Q: The target is a helix-turn-helix domain-containing protein from Bacteroidota, and the sequence may be one domain of it. The binder is a 70-residue minibinder.
Target: MVSLRCKIIVQQELDRIGIPYLSVNLGSVETESSIPCDQMEELKESLKRVGLEILEDKKNILIDKIKLAINELVQSREDATRVNYSDFISEKLDYDYTYLSNIFSEVEGITIQQYLIALKIERVKEFLLYDELSITEISDRMNYSSVSHLSNQFKKVTGLSPSSFYQSKK
Starting binder: DEDEDEEEVREAIRIARRNRVEYPIFLDGRVTLLFDGLDENGNPRAFQRFTVRFTDDQNRRFYRRWRRLQ

A model of the two together, with the target as the first chain:
Amino acid sequence: MVSLRCKIIVQQELDRIGIPYLSVNLGSVETESSIPCDQMEELKESLKRVGLEILEDKKNILIDKIKLAINELVQSREDATRVNYSDFISEKLDYDYTYLSNIFSEVEGITIQQYLIALKIERVKEFLLYDELSITEISDRMNYSSVSHLSNQFKKVTGLSPSSFYQSKK
Amino acid sequence: DEDEDEEEVREAIRIARRNRVEYPIFLDGRVTLLFDGLDENGNPRAFQRFTVRFTDDQNRRFYRRWRRLQ
Repeated sequence: MVSLRCKIIVQQELDRIGIPYLSVNLGSVETESSIPCDQMEELKESLKRVGLEILEDKKNILIDKIKLAINELVQSREDATRVNYSDFISEKLDYDYTYLSNIFSEVEGITIQQYLIALKIERVKEFLLYDELSITEISDRMNYSSVSHLSNQFKKVTGLSPSSFYQSKK
Repeated sequence: DEDEDEEEVREAIRIARRNRVEYPIFLDGRVTLLFDGLDENGNPRAFQRFTVRFTDDQNRRFYRRWRRLQ
């Protein structure tokens, strides 16, 4: 339903704006010619309302690759204990880390390190709420130096202790 | 509507699987699916990001279904 509905919505918006197209598939649209800038912007705004985003800017594509790499690092059990994230990202994307750090901060307004911490805390929330692990188990899995380190970072990011967060969501 | 909420979760799962998303990004009540920049034919994708804001219950359902598929 959502996938078919998204395709129908894309077709409807292309028709409404007047953009000729050859085919519409999930994740792709084939057009006969380049889309004028004003029509492209209108299309982007319309699709964004249903959660679809067109990425044409090379900077934004690189940002998404950085986010994928960081998220993989946070979620992968194989890499949980090996955390020089700057080397990991630099090697995976084949760019100097300083370059990646600068462009990420420029575009996102936060550092790669701040983004990494935010994702780690989201992972902690998932463990607390969905896997019902103890804070000690989470600290070990996420390679925190101590439960106190985890709790302090969690409170800094969320404004709540892990136990208070769990009670507010239970 | 509970049936519509569940179908929305199922569709997000289908999108993630069809596009070979290994690690959905969970952040700030949103689930973001980032696609590799190429489709199955090696052509650039027109849509390389899908973001949906789920309720807490939908996030739980998505997370649990996604983990079972791993």
How does this starting design sit on the target?

A: Structures and binding effects here all come from a prediction model's scoring of the interface; none is measured. In the modelled pose, the binder's first helix lies near the target's N-terminus, with Glu11 against Met1, Val2 and Ser3. Its strands cover the middle of the site: Leu34 meets the target's Asp64 and Leu68, and Arg49 forms salt bridges with Glu53 and Asp64. Near the far end, Tyr63 on the second helix hydrogen-bonds to the target's Arg123 and Asp131. This is the first template.

Q: Take the E7Q/I25A/Y63E mutant, with changes on helix 1, strand 1 and helix 2. Does it improve complementarity at the interface with the target?

A: No, binding is predicted to worsen by a large margin, so the template stays. Glu7 lies against the target's Met1, Ile25 against Asn71, and Tyr63 also contacts Glu126, Tyr130 and Asp131. The mutant's placement is too uncertain to compare contacts. Glu63 may be a poor fit beside the acidic Glu126 and Asp131, but the three changes can't be separated.

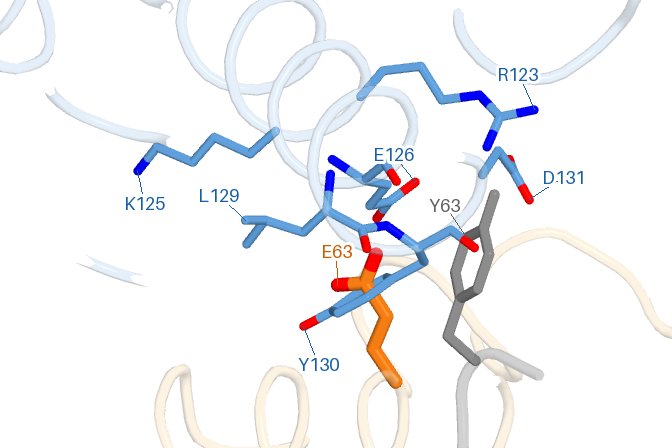
Y63E laid onto the earlier design's pose, near target residues Arg123, Glu126, Tyr130 and Asp131, with the old side chain gray, the new one orange and the target blue. Here and below, any dashes link polar atoms that lie close in one sampled model; the description keeps to bonds found in a majority of the models.

Q: What happens to affinity for the target when L34K is introduced into strand 2 of the binder?

A: Predicted affinity falls sharply, and the template is kept. Leu34 rests on the target's Asp64 and Leu68. The model gives no reliable position for Lys34, but a charged chain probably makes a poorer partner for Leu68, even with Asp64 close by.

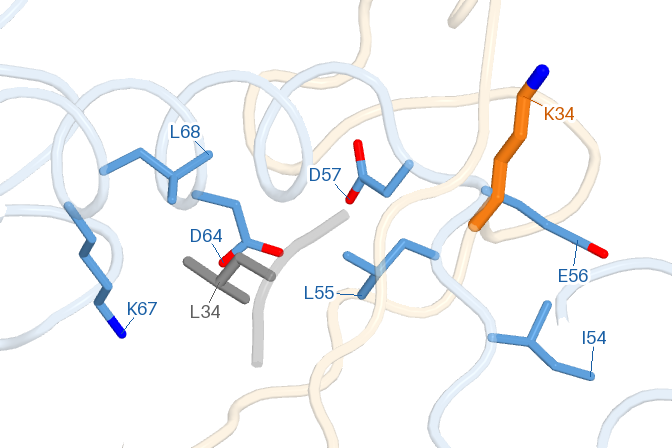
L34K laid onto the earlier design's pose, near target residues Asp64, Lys67 and Leu68.

Q: Is this binder improved by E7R/L34Q/A46Y, which touches helix 1, strand 2 and the loop before strand 3?

A: It appears not; binding is predicted to be much worse, and the template stands. Before the changes, Glu7 meets the target's Met1, Leu34 covers Asp64 and Leu68, and Ala46 sits against Val29. The new contacts can't be read with confidence. Gln34 would put a polar chain where Leu34 met Leu68, which may hurt, but the mutant doesn't show which change matters most.

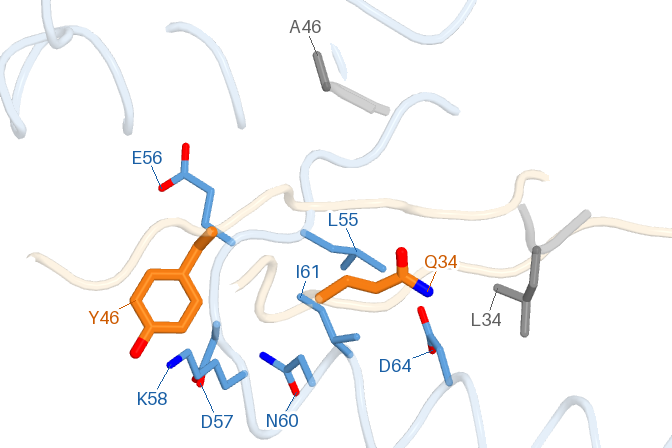
A46Y and L34Q laid onto the earlier design's pose, near target residues Leu55, Ile61 and Asp64.

Q: Any binding penalty from I25P/R49Q/F50L, one change in strand 1 and two in strand 3?

A: Yes, a large predicted penalty, so the template is unchanged. Ile25 touches the target's Asn71, Phe50 touches Leu52, and Arg49 pairs with Glu53 and Asp64. The mutant's own contacts are unclear. Gln49 has no charge with which to keep those salt bridges, a likely cost, though the other two changes may share the blame.

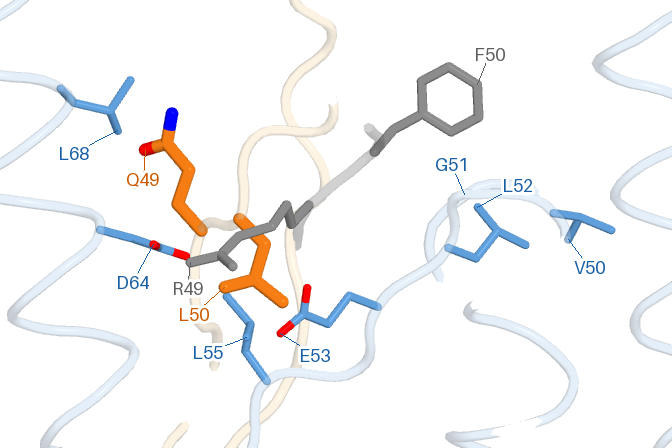
F50L and R49Q laid onto the earlier design's pose, near target residues Leu52, Glu53, Leu55 and Asp64.

Q: Would L34Y, a single change in strand 2, be a step backward for this binder?

A: No, it is predicted to be a large step forward, and L34Y joins the template. Tyr34 keeps Leu34's contacts with the target's Asp64 and Leu68 and adds a hydrogen bond to Asp64. The binder's Phe47 also gains contact with Asp64. Tyrosine probably suits this spot because it offers both an aromatic surface and a polar group.

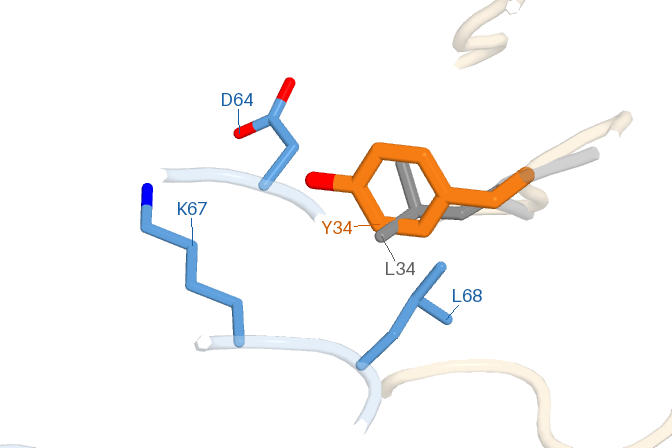
L34Y beside target residues Asp64, Lys67 and Leu68.

Q: Is the Y23R/L38P/N59L mutant, with two loop changes and one on helix 2, predicted to bind the target more strongly?

A: Yes, it appears to bind more strongly, by a clear predicted margin, and all three changes enter the template. Arg23 keeps the backbone hydrogen bond to the target's Asn71 and the contacts with Glu72 and Gln75. Its positive charge may suit Glu72. Position 38 has no lasting target contact before or after, and position 59 only grazes Tyr130 either way. The predicted gain belongs to the set, not to any one change.

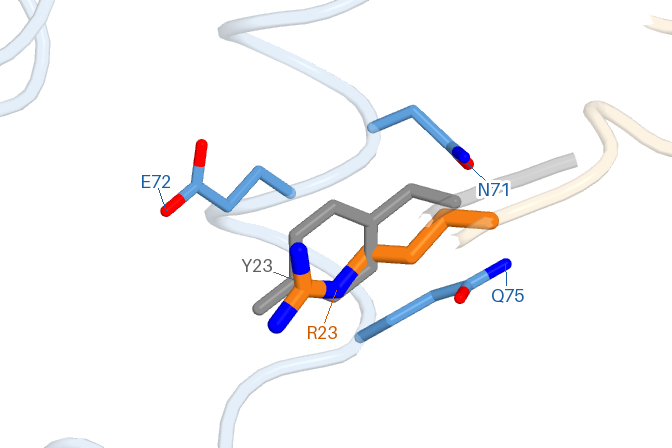
Y23R beside target residues Asn71, Glu72 and Gln75.

Q: Does A46Y alone, in the loop leading into strand 3, improve complementarity at the interface with the target?

A: No, binding is predicted to worsen greatly, and the template keeps Ala46. In the current pose, Ala46 just brushes the target's Ile54. Tyr46 has no dependable modelled position, so the contacts can't explain the drop. Its much larger side chain may simply be hard to accommodate.

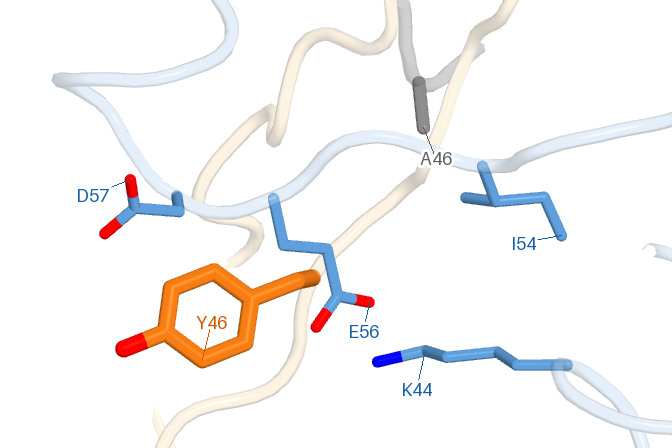
A46Y laid onto the earlier design's pose, near target residues Lys44, Ile54, Glu56 and Asp57.

Q: What happens to affinity for the target when N19R is introduced near the end of helix 1?

A: Predicted affinity falls sharply, so Asn19 stays in the template. Asn19 lightly meets the target's Leu26 and Gly27, while Arg19 holds no lasting contact. Nearby, Ile15 loses Leu26, Phe35 loses Gly27, and Phe47 loses its backbone pairing with Leu55. These losses fit the fall, though they don't show how Arg19 causes them.

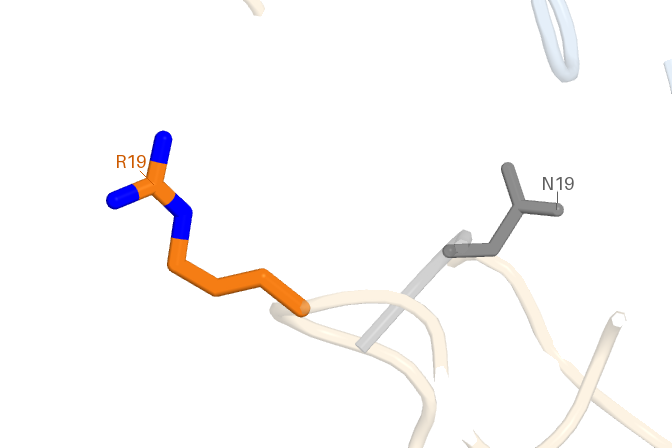
N19R, with the old binder laid onto the new pose and no target residue close enough to be drawn.

Q: Is this binder improved by N19A at the same position?

A: It appears not; binding is predicted to be far worse, and the template holds. Ala19 actually rests more firmly on the target's Leu26, and Glu22 gains Leu68. Against that, Ile15 loses Leu26, Arg23 loses Glu72, and Gln48 loses its packing against Gly27. This mixed exchange doesn't fully explain so large a drop.

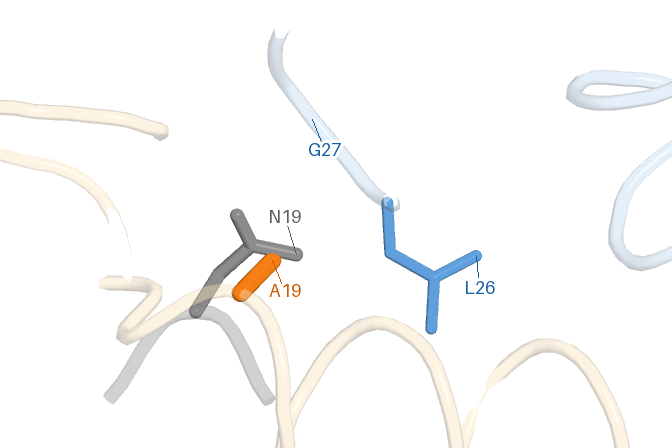
N19A beside target residues Leu26 and Gly27.

Q: Any binding penalty from N19K/L27F/D36P, on helix 1, strand 1 and the loop after strand 2?

A: Yes, a large predicted penalty, and none of the three is carried forward. Lys19 gains a hydrogen bond to the target's Leu26 backbone, and Phe27 widens Leu27's contact with Leu119 to include Ala118 and Glu122. But Asp36 had a salt bridge with Lys65, which the uncharged Pro36 can't form. Phe47 also trades its Leu55 contacts for Val10 and a backbone bond with Gly27. Losing the salt bridge is a plausible cost, not an isolated cause.

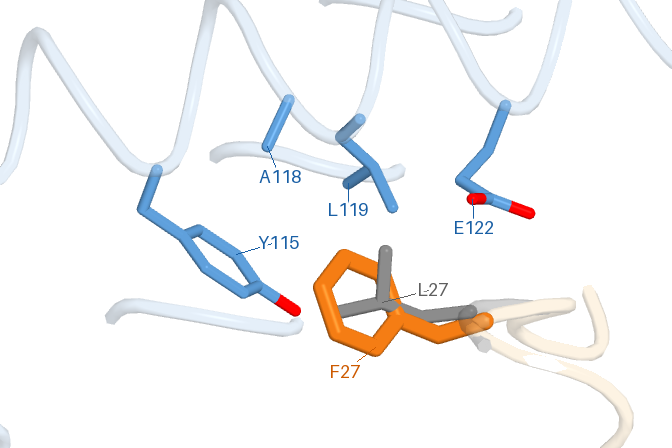
L27F beside target residues Tyr115, Ala118, Leu119 and Glu122.

Q: Would E11D/F47P/R60N, spread over helix 1, the loop before strand 3 and helix 2, be a step backward?

A: Yes, binding is predicted to worsen greatly, and the template remains. Phe47 covers the target's Leu55, Ile61, Asp64, Lys65 and Leu68; Pro47 keeps only Leu55 and Ile61. Asp11 loses Val2 and Ser3, while Asn60 still meets Tyr130. The smaller, non-aromatic Pro47 probably covers too little surface, but the changes came together.

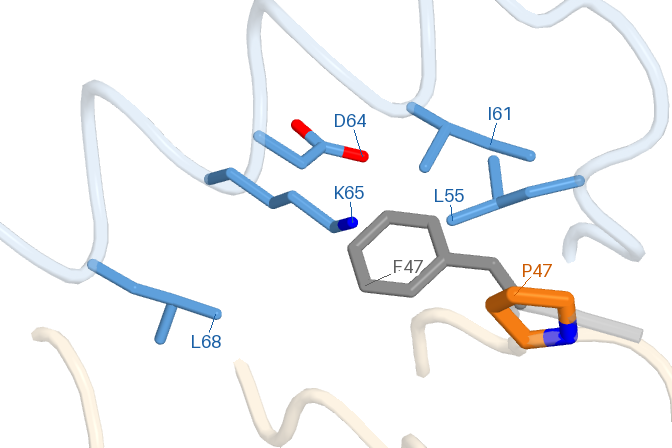
F47P beside target residues Leu55, Ile61, Asp64, Lys65 and Leu68.

Q: Is the R49N mutant, changed only in strand 3, predicted to bind the target more strongly?

A: No, it appears to bind much more weakly, so Arg49 stays in the template. Arg49 has salt bridges with the target's Glu53 and Asp64, plus backbone pairing with Glu53. Asn49 is left with just a hydrogen bond to Asp64, and Tyr34 loses its own bond to that residue. A shorter, neutral side chain likely can't replace arginine between two acids.

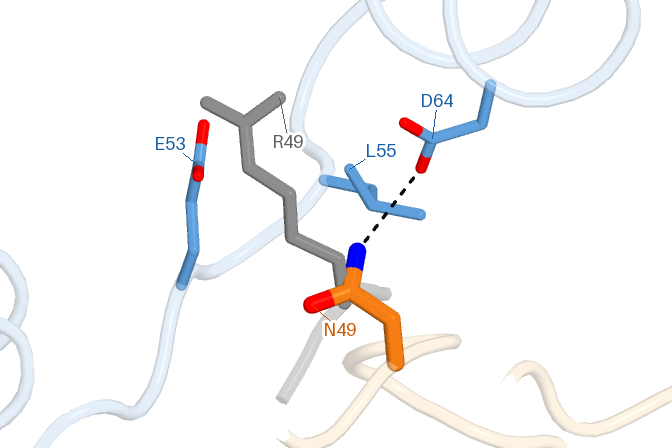
R49N beside target residues Glu53, Leu55 and Asp64.

Q: Does D56R, at the edge of the interface on helix 2, improve complementarity with the target?

A: No, binding is predicted to be essentially unchanged, and the template keeps Asp56. The salt bridge with the target's Lys169 disappears, leaving two positive charges close together. Arg56 does hydrogen-bond to Lys169's backbone, which may offset the loss.

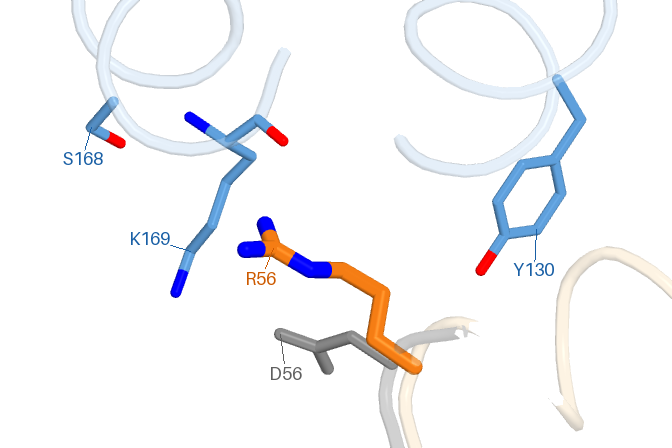
D56R beside target residues Tyr130, Ser168 and Lys169.

Q: What happens to affinity for the target when Y34L/Q48Y/D56E is introduced, with changes in strand 2, strand 3 and helix 2?

A: Predicted affinity falls sharply, and the template stays. Leu34 still covers the target's Asp64 and Leu68 but lacks tyrosine's hydrogen bond to Asp64. Tyr48 gives up Gln48's hydrogen bond to Gly27's backbone and its contact with Ile54. Glu56 keeps the Lys169 salt bridge. The lost polar contacts may matter, but the changes can't be ranked.

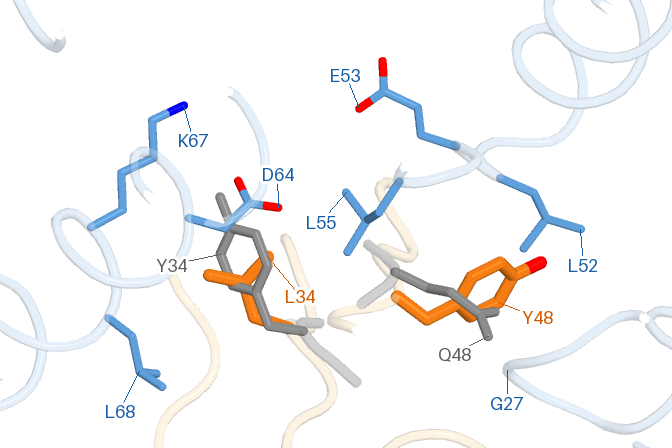
Q48Y and Y34L beside target residues Gly27, Leu55, Asp64 and Leu68.

Q: Is this binder improved by L27Y in strand 1?

A: It appears not; binding is predicted to be far worse, and Leu27 stays in the template. Tyr27 reaches more of the target than Leu27 does, adding Ala118 and Glu122 to Leu119. Arg49 loses its packing against Glu53, but its salt bridges remain. The contacts don't account for the size of the drop.

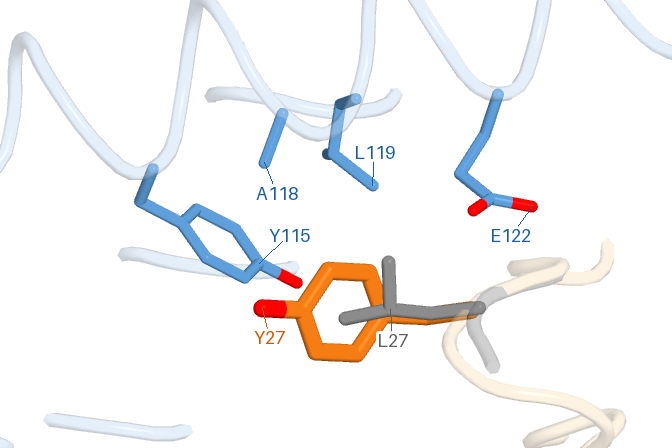
L27Y beside target residues Tyr115, Ala118, Leu119 and Glu122.

Q: Any binding penalty from F47T, a single change in the loop before strand 3?

A: Yes, a large predicted penalty, so the template keeps Phe47. Thr47 loses every lasting contact Phe47 had: the target's Leu55, Ile61, Asp64, Lys65 and Leu68, including the backbone pairing with Leu55. The small side chain probably can't cover that surface.

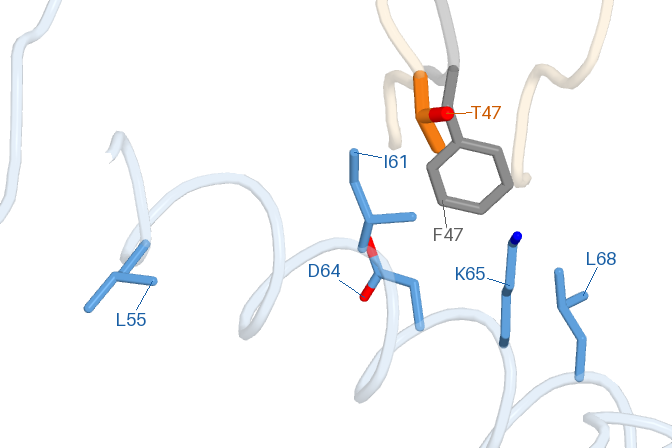
F47T beside target residues Leu55, Ile61, Asp64, Lys65 and Leu68.

Q: Would E22R/Y34L/D56E, in the loop after helix 1, strand 2 and helix 2, be a step backward?

A: Yes, binding is predicted to worsen, clearly though not drastically, and the template is kept. Arg22 only skims the target's Glu72, and Glu56 preserves the Lys169 salt bridge. Leu34 again lacks the hydrogen bond to Asp64, a likely contributor, but not one this mutant isolates.

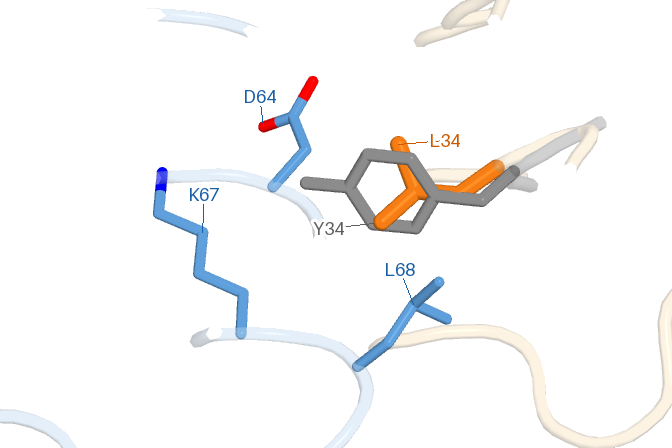
Y34L beside target residues Asp64, Lys67 and Leu68.

Q: Which design ends up best overall?

A: The template carrying L34Y and Y23R/L38P/N59L, predicted to be far better than the start.
Final binder: DEDEDEEEVREAIRIARRNRVERPIFLDGRVTLYFDGPDENGNPRAFQRFTVRFTDDQLRRFYRRWRRLQ

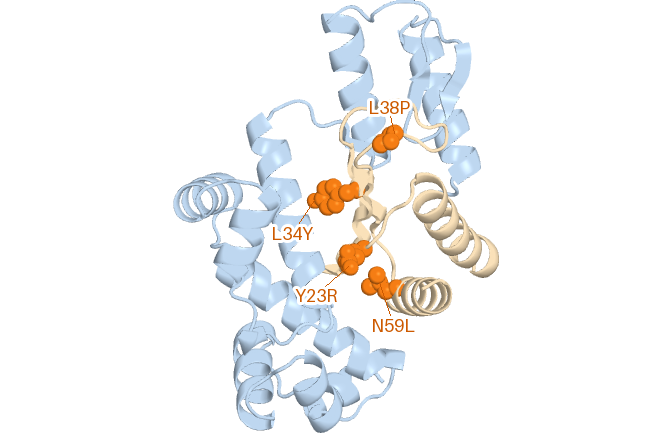
The whole final complex, with the target pale blue, the binder pale orange and the side chains that differ from the start shown as orange spheres.

Q: So what does this target want from a binder?

A: The predictions favor an aromatic and charged core around the target's Asp64. Position 34 wants tyrosine: it is predicted to beat leucine directly, while lysine does far worse than leucine. Position 47 wants phenylalanine's broad surface; threonine alone carries a large predicted cost, and proline falls within a group. Position 49 wants arginine between Glu53 and Asp64, since asparagine alone is predicted to be costly and glutamine falls within a group.

Around that core, the predictions favor keeping Asn19, Leu27 and Ala46. Arginine or alanine at 19, and tyrosine at 27 or 46, are each predicted to do harm alone, even in cases where contacts increase. Position 56 is more forgiving, as aspartate and arginine come out level. Arginine at 23 suits the acidic Glu72 on paper, but its predicted benefit is tied to two other changes. Tyr63 and Asp36 look worth keeping for their polar contacts, though neither was tested alone. What to avoid is trading away the Asp64 contacts, or assuming that a larger side chain with more contacts will raise predicted affinity.